Designing a minibinder for the U-box domain of human ubiquitin conjugation factor E4 B

A phenylalanine on a loop, with a proline just before it and an arginine two places after, was the most distinctive residue of this site on the U-box domain of human ubiquitin conjugation factor E4 B. A second loop and a short helix supplied most of the remaining surface.

Target sequence: DAPDEFRDPLMDTLMTDPVRLPSGTIMDRSIILRHLLNSPTDPFNRQTLTESMLEPVPELKEQIQAWMREKQNS

Starting binder, 88 residues: SLSPNEAIEKIYEVIDELEKLIPELSPENASIVKDTIRYLREFIERARNAFGKVPEEIIANELEFVLRMARLFLKIMREKAAAYAASQ

The predicted pose of the binder on its target:
């Protein structure tokens, strides 16, 4: 019931710490960090990726938290 | 859940679909797909080399994670191929 844009595209779970990869894809931080254990690359452009290159998306995080509060009050 | 061999078979199916997509992609995205196929094949080899050394459940979990990533990658590349065709 959560909007698609609030869910991690790999695991389909509600994101708690959305980050933007250099390729532009937004994923939950924990999910992309698990990928980095397998390969130090952005899976969508095959370029080198380190944790420090992940950009937090605080606007999306706030949108998700606001949506959760709204559902809680419904 | 999938056995390691079942997961490997499904990753090869994704590789086959990616190979079919290459002619429909921009040169940049075709190159990314070729690199991704190479990565997937190398990952499968590492998984095969882990047999007998690493518990089967751990190997299966890692293969299933990579399978999910491969399927997401294929979905994204299909969208890019459609967009590229529309721009031609």
């Amino acid at each position: 019931d959560a909007p698609d844009e609030f869910r991690d595209p790999l695991m389909d779970t509600l994101m708690t710490d959305p980050v933007r990869l250099p390729s532009g894809t937004i994923m939950d931080r924990s999910i992309i960090l698990r990928h980095l254990l397998n390969s130090p690359t952005d899976p969508f452009n095959r370029q080198t990726l380190t944790e420090s290159m992940l950009e937090p998306v605080p606007e999306l995080k706030e949108q998700i938290q606001a949506w959760m509060r709204e559902k809680q009050n419904s | 859940s999938l056995s390691p061999n079942e997961a490997i078979e499904k990753i090869y199916e994704v590789i086959d679909e990616l190979e079919k997509l290459i002619p429909e992609l921009s040169p940049e995205n075709a190159s990314i797909v070729k690199d991704t196929i190479r990565y997937l094949r190398e990952f499968i080899e590492r998984a095969r080399n882990a047999f007998g050394k690493v518990p089967e459940e751990i190997i299966a979990n890692e293969l299933e994670f990579v399978l999910r990533m491969a399927r997401l990658f294929l979905k994204i590349m299909r969208e890019k191929a459609a967009a590229y065709a529309a721009s031609q």

Every statement about binding here came from predicted interfaces, with structures and outcomes computed rather than measured.

The starting binder used its second and third helices. On helix 3, F65, R68, M69 and L72 gathered around target L10, while M69, L72, F73 and I76 lay against target F44, and E62 formed a salt bridge with target R34. On helix 2, I32, D35 and Y39 met target R46, and F43 rested on target N38. Each candidate was made from the best design so far, called the reference, and compared with it.

1. M77→I ranked level with the reference and was not kept. The methionine, on helix 3, had only grazed target F44, and the shorter, branched isoleucine made no lasting contact. Binder F43 also left target N38. Neither contact appeared to contribute much in this setting.

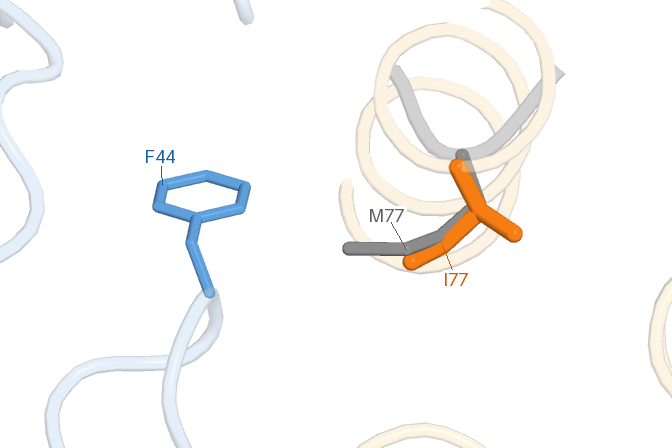
M77→I beside target F44, with the old side chain in gray, the new one in orange and the target in blue. Here and below, any dashes link polar atoms that lie close in one sampled model; the description keeps to bonds found in a majority of the models.

2. Y12→N was predicted to be tolerated, with no gain, so the reference stayed. This helix 1 position had no steady contact with the target as either tyrosine or asparagine, which probably explains why exchanging a large ring for a small amide mattered so little.

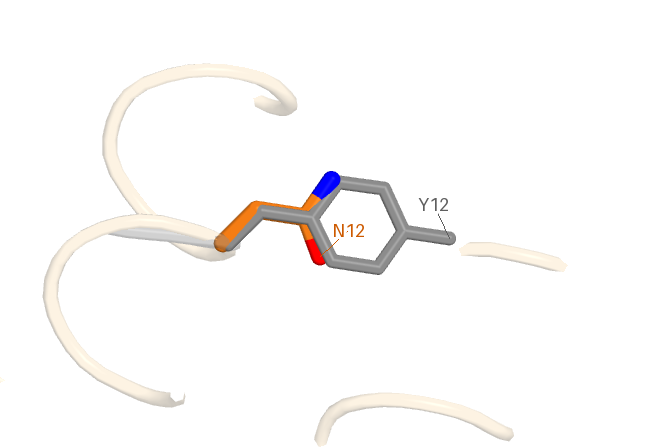
Y12→N, with no target residue near enough to be drawn.

3. M69→F scored below the reference and was dropped. The methionine sat in the middle of the helix 3 binding face, among target L10, H35, P43 and F44. Phenylalanine kept these neighbours and also reached target M27, while a backbone hydrogen bond between binder N61 and target R34 disappeared. A flexible methionine may have fitted this space better than a rigid ring, even one that touched more of the target.

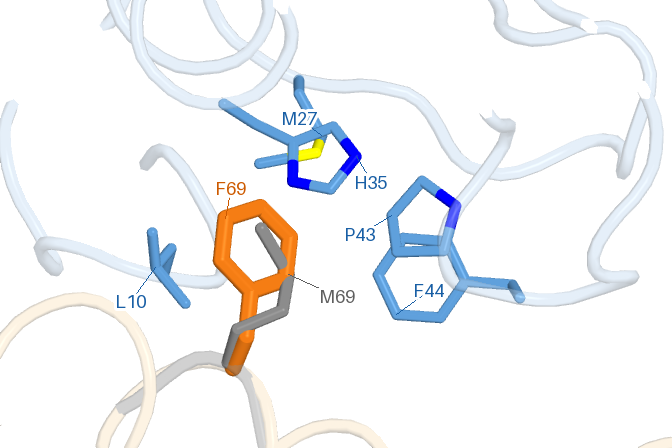
M69→F among target L10, M27, H35, P43 and F44.

4. Y39→Q and M69→W together were expected to reduce affinity sharply, and neither was kept. On helix 2, glutamine lost the tyrosine's contacts with target S39 and R46. On helix 3, tryptophan touched the same residues as phenylalanine had. Binder F65 traded target I31 for M11, and binder D35 gained a salt bridge to target R46, but binder R38 brought a like charge near that arginine. Crowding at position 69 would fit the previous result, although the two mutations' effects could not be separated.

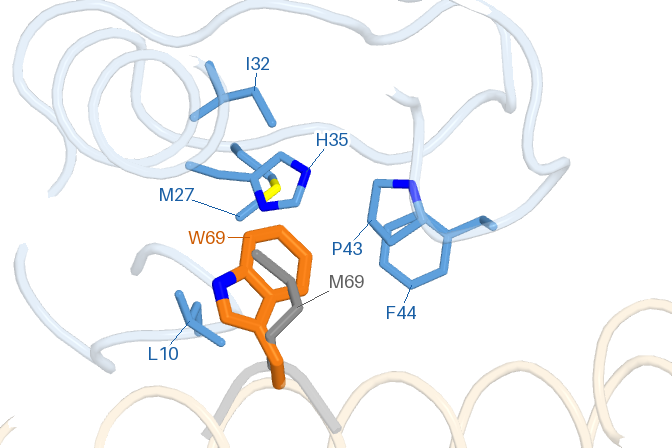
M69→W among target L10, M27, I32, H35, P43 and F44.

5. I76→Y was predicted to be advantageous and became the reference. Both side chains lay against target F44 from helix 3, and binder M69 now lost its own contact with that ring. Since the partner at position 76 was unchanged, the benefit plausibly came from the quality of the fit, with one aromatic ring meeting another more favorably than a branched aliphatic group had.

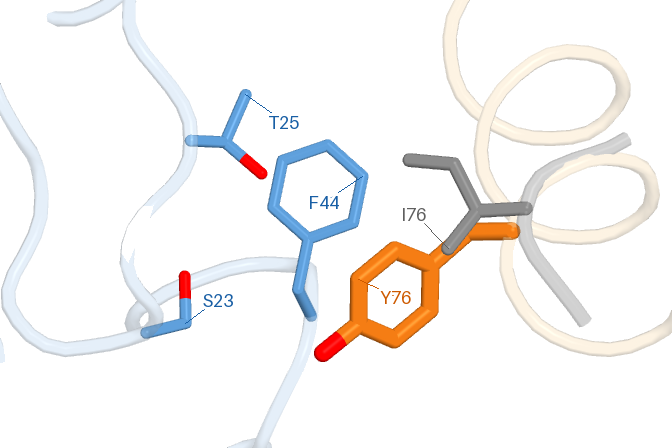
I76→Y with target S23, T25 and F44.

6. M77→F ranked far lower than the reference and was discarded. Like methionine, phenylalanine only brushed target F44, but contacts shifted across the interface. Binder Y39 left target R46, binder F43 left target N38, and binder R68 lost its hydrogen bond to the backbone of target L10. New contacts, including a hydrogen bond from binder S31 to target R46, did not compensate. Given that isoleucine had been tolerated here, the bulky ring may have disturbed how the helices sat on the target.

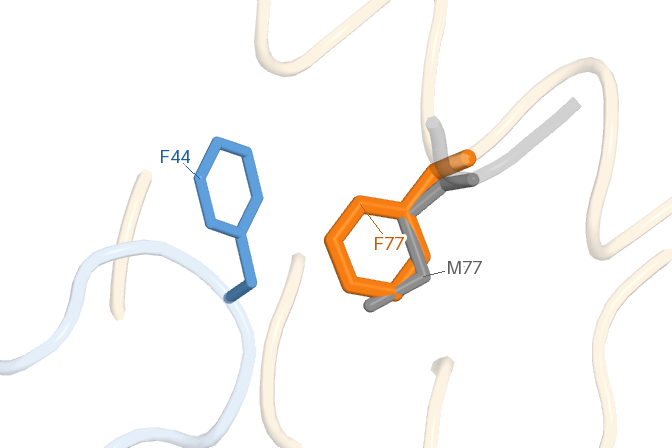
M77→F beside target F44.

7. Y76→H was expected to reduce affinity, so tyrosine stayed. Histidine still rested against target F44, although the hydrogen bond from binder R68 to the target L10 backbone was lost. Its smaller, more polar ring was probably a poorer partner for a hydrophobic phenylalanine, suggesting that aromatic character alone was not enough.

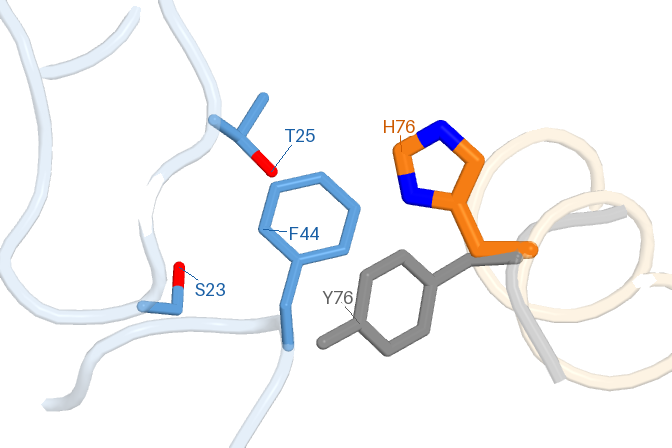
Y76→H with target S23, T25 and F44.

8. N5→E with N61→D scored slightly above the reference, and both were carried forward. Position 5, on helix 1, made no steady target contact in either form. Position 61, on helix 3, had only marginal contact with target R34 before and after. An extra negative charge near that arginine might have helped, but the contacts did not explain the gain, and neither mutation was tested alone.

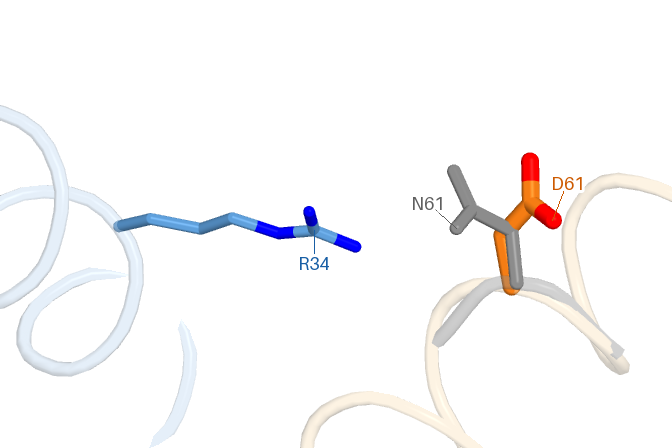
N61→D beside target R34.

9. T36→F was predicted to be damaging and was not retained. The small threonine on helix 2 had just skimmed target P43 and R46. Phenylalanine settled against the arginine, while binder D35 switched from packing against that residue to forming a salt bridge with it. The ring may have rearranged the arginine's surroundings without offering enough in return.

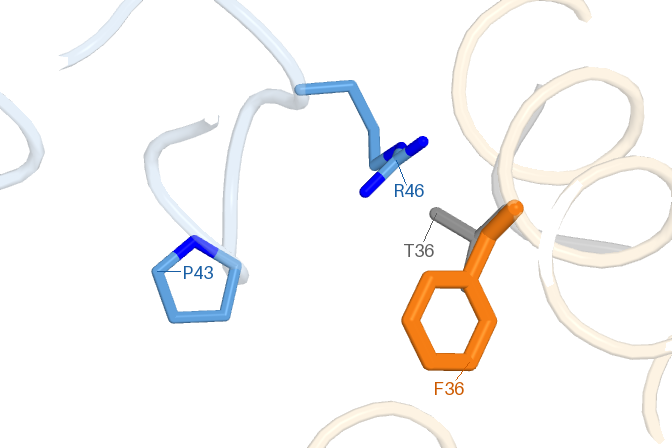
T36→F with target P43 and R46.

10. F73→V left the ranking essentially unchanged, and the reference kept phenylalanine. On helix 3, the ring had contacted target F44, whereas valine touched both P43 and F44. Binder F65 gained target M11, and binder M69 lost target H35. A smaller hydrophobic side chain seemed sufficient at this position.

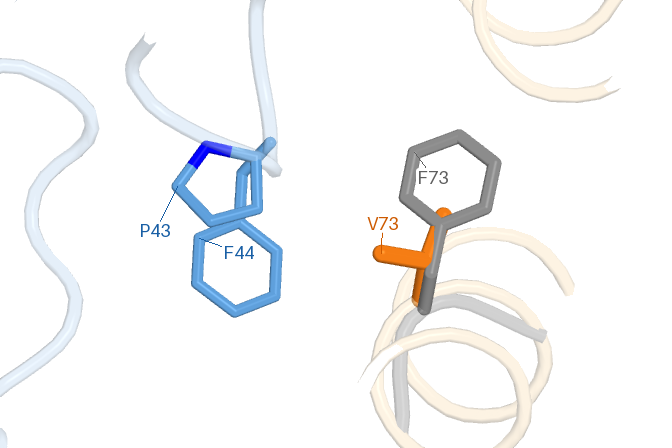
F73→V with target P43 and F44.

11. T36→E scored far below the reference and was rejected. Glutamate replaced threonine's faint contacts with a salt bridge to target R46. Meanwhile, binder D35 stopped packing against that arginine, and binder R68 lost its hydrogen bond to the target L10 backbone. A second acid beside D35 may have competed for the same partner, or cost more to strip of water than the salt bridge repaid.

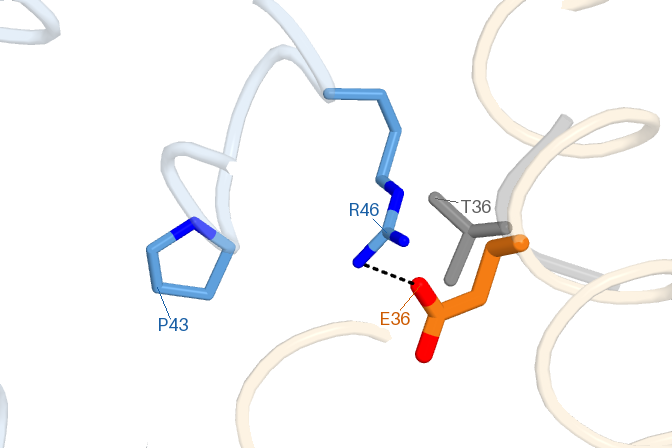
T36→E with target P43 and R46.

12. T36→W was expected to enhance affinity slightly and gave the new reference. Where threonine had hardly reached the loop, tryptophan lay against target P43 and R46 and formed a hydrogen bond to the P43 backbone. Binder D35 gained a salt bridge to target R46 while keeping its packing there. An indole offers both a broad flat surface and an NH donor, a combination that phenylalanine and glutamate lack, and this may be why it suited the position.

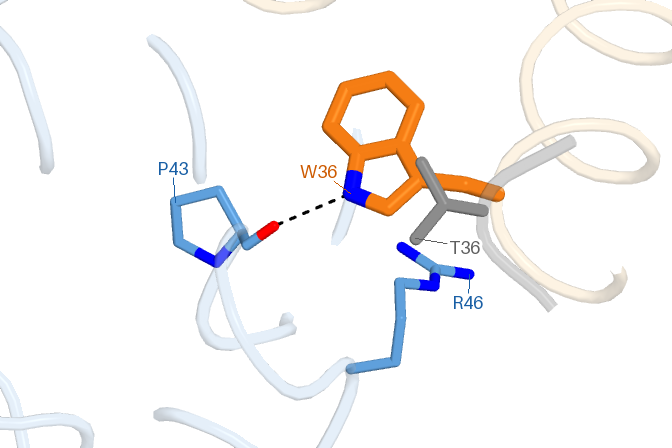
T36→W with target P43 and R46.

13. D35→E was predicted to be severely damaging, so aspartate remained. On helix 2, either acid packed against target R46 and formed a salt bridge with it. The differences lay nearby, where binder W36 and Y39 both lost that arginine and binder F43 lost target N38. The extra methylene may have held the arginine away from its aromatic neighbours, making a conservative substitution costly.

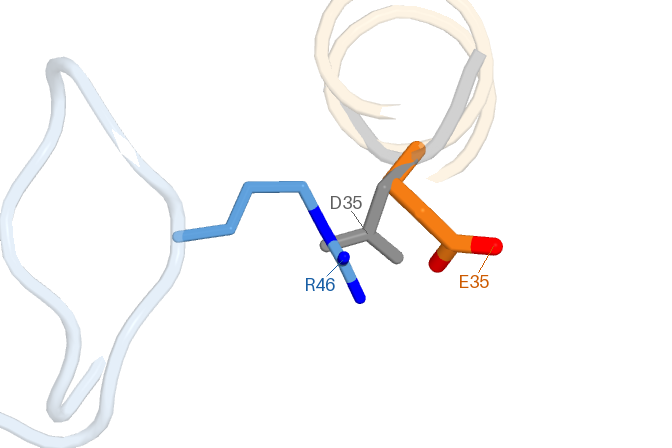
D35→E beside target R46.

14. A47→V ranked slightly lower and was set aside. Neither residue at this helix 2 position had a steady target contact, yet binder W36 lost its packing on target P43, binder Y39 left target R46, and binder F43 left target N38. Any effect was presumably indirect, perhaps because valine is bulkier than alanine and less suited to a helix.

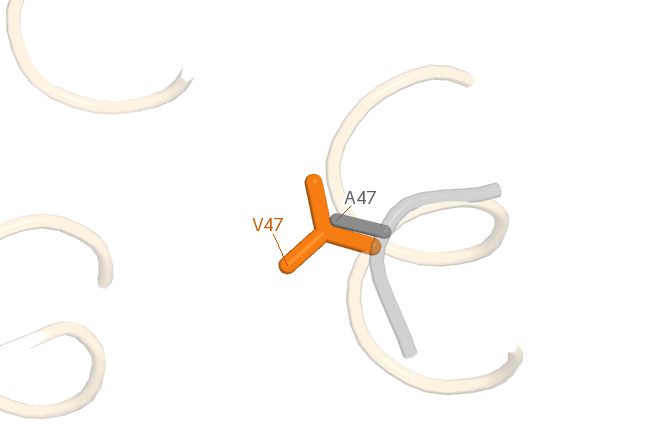
A47→V, with no target residue near enough to be drawn.

15. W36→T combined with Y39→F scored below the reference, and the pair was dropped. Restoring threonine removed the hydrogen bond to the target P43 backbone and left only faint contact with target P43 and R46. Phenylalanine at position 39 kept target S39 but exchanged R46 for N38, and binder D35 lost its salt bridge. The binder's hold on the arginine thus appeared looser, although this candidate alone could not apportion the cost.

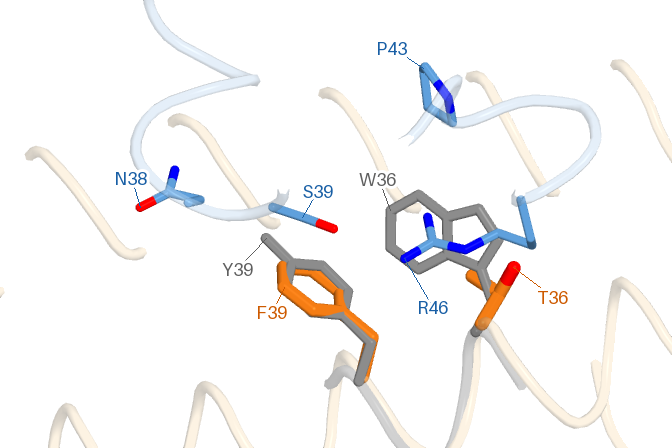
W36→T and Y39→F with target N38, S39, P43 and R46.

16. F73→V, now in a binder carrying W36, was again predicted to be tolerated without benefit and was not adopted. In this setting both side chains only skirted target P43 and F44. Binder W36 gained target H35, while the D35 salt bridge and Y39 contact with target R46 were lost, along with binder F43's contact with target N38. Individual contacts could evidently come and go without moving the ranking.

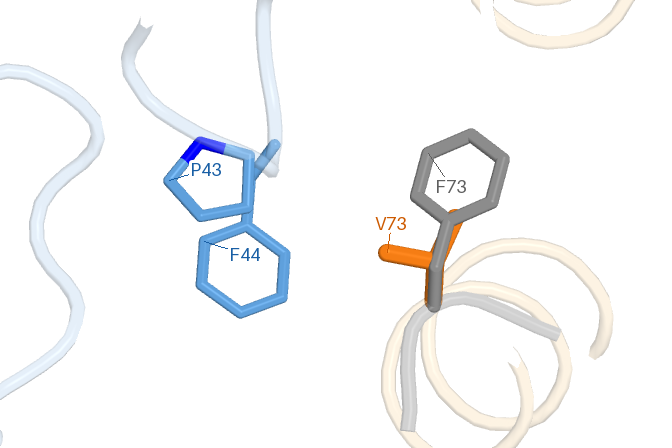
F73→V beside target P43 and F44.

17. Y39→F alone ranked about even with the reference, which kept its tyrosine. Without the hydroxyl, the ring again contacted target N38 and S39 in place of S39 and R46. The binder's own R46 also gained a hydrogen bond to the backbone of target N38. The hydroxyl therefore looked dispensable, pointing to the loss of tryptophan as the likelier cause of the decline in candidate 15.

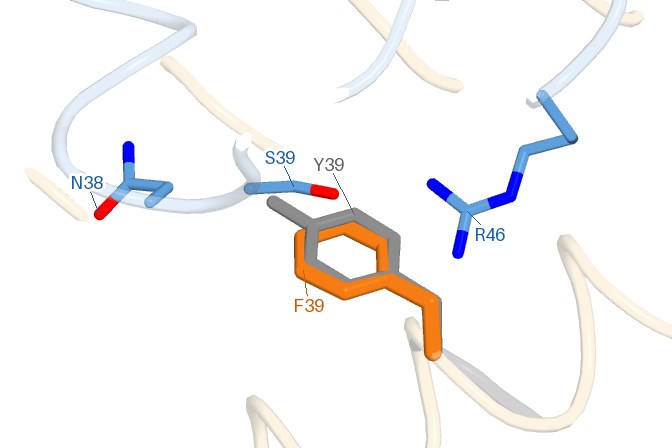
Y39→F with target N38, S39 and R46.

18. Y76→I was expected to reduce affinity greatly, and the reversion was not kept. Isoleucine still touched target F44, but binder D35 lost its salt bridge to target R46, binder R38 brought its positive charge near that arginine, and binder F43 left target N38. Together with candidates 5 and 7, this suggested that tyrosine fitted F44 best of the residues tried and perhaps helped seat the rest of the binder.

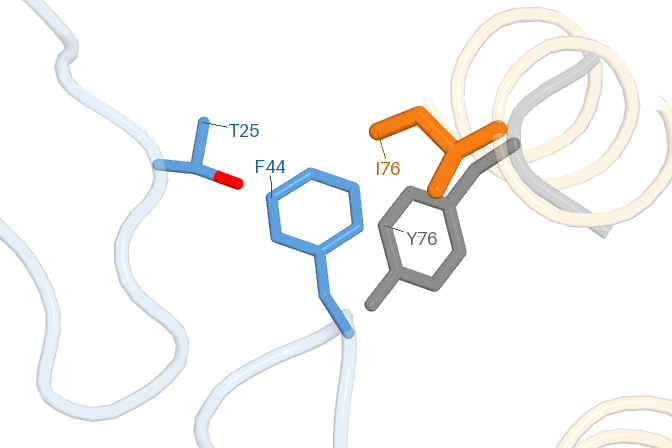
Y76→I with target T25 and F44.

The best design overall was candidate 12, which carried N5→E, T36→W, N61→D and I76→Y. It ranked far higher than the starting binder, and its interface was predicted with confidence.

Final binder: SLSPEEAIEKIYEVIDELEKLIPELSPENASIVKDWIRYLREFIERARNAFGKVPEEIIADELEFVLRMARLFLKYMREKAAAYAASQ

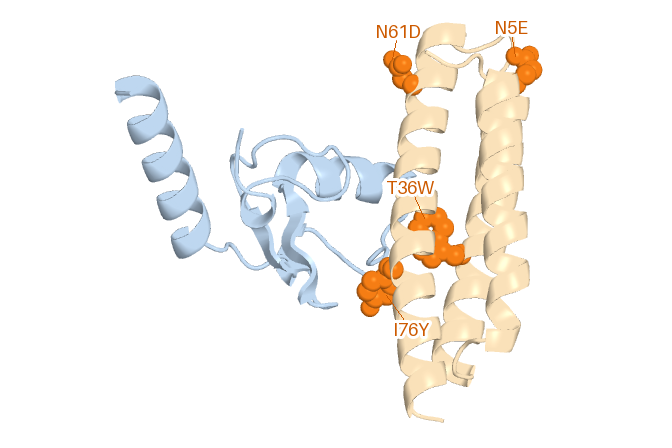
The whole final complex, with the target in pale blue, the binder in pale orange and the side chains that differ from the start as orange spheres.

The predictions favored a binder that engaged the target's P43 to R46 loop from both helices. The clearest preference was for tyrosine at binder position 76, against target F44. Tryptophan at 36 added a smaller gain, covering target P43 and R46 and hydrogen bonding to the backbone, while position 35 did much better with the short aspartate than with glutamate. Position 39 accepted tyrosine or phenylalanine, and position 73 accepted phenylalanine or valine.

On the rest of the site, the favored design kept a flexible methionine at 69, with binder F65, R68 and L72 around target L10 and binder E62 paired with target R34. Those neighbours of M69, like binder I32 and F43, were never varied, and the acids at 5 and 61 were supported only as a pair. The predictions argued against bulky rings at 69 and 77, phenylalanine or glutamate at 36, and histidine or isoleucine at 76. They favored side chains whose length, shape and hydrogen bonding matched the local surface, since an added contact or salt bridge was no assurance of a higher rank.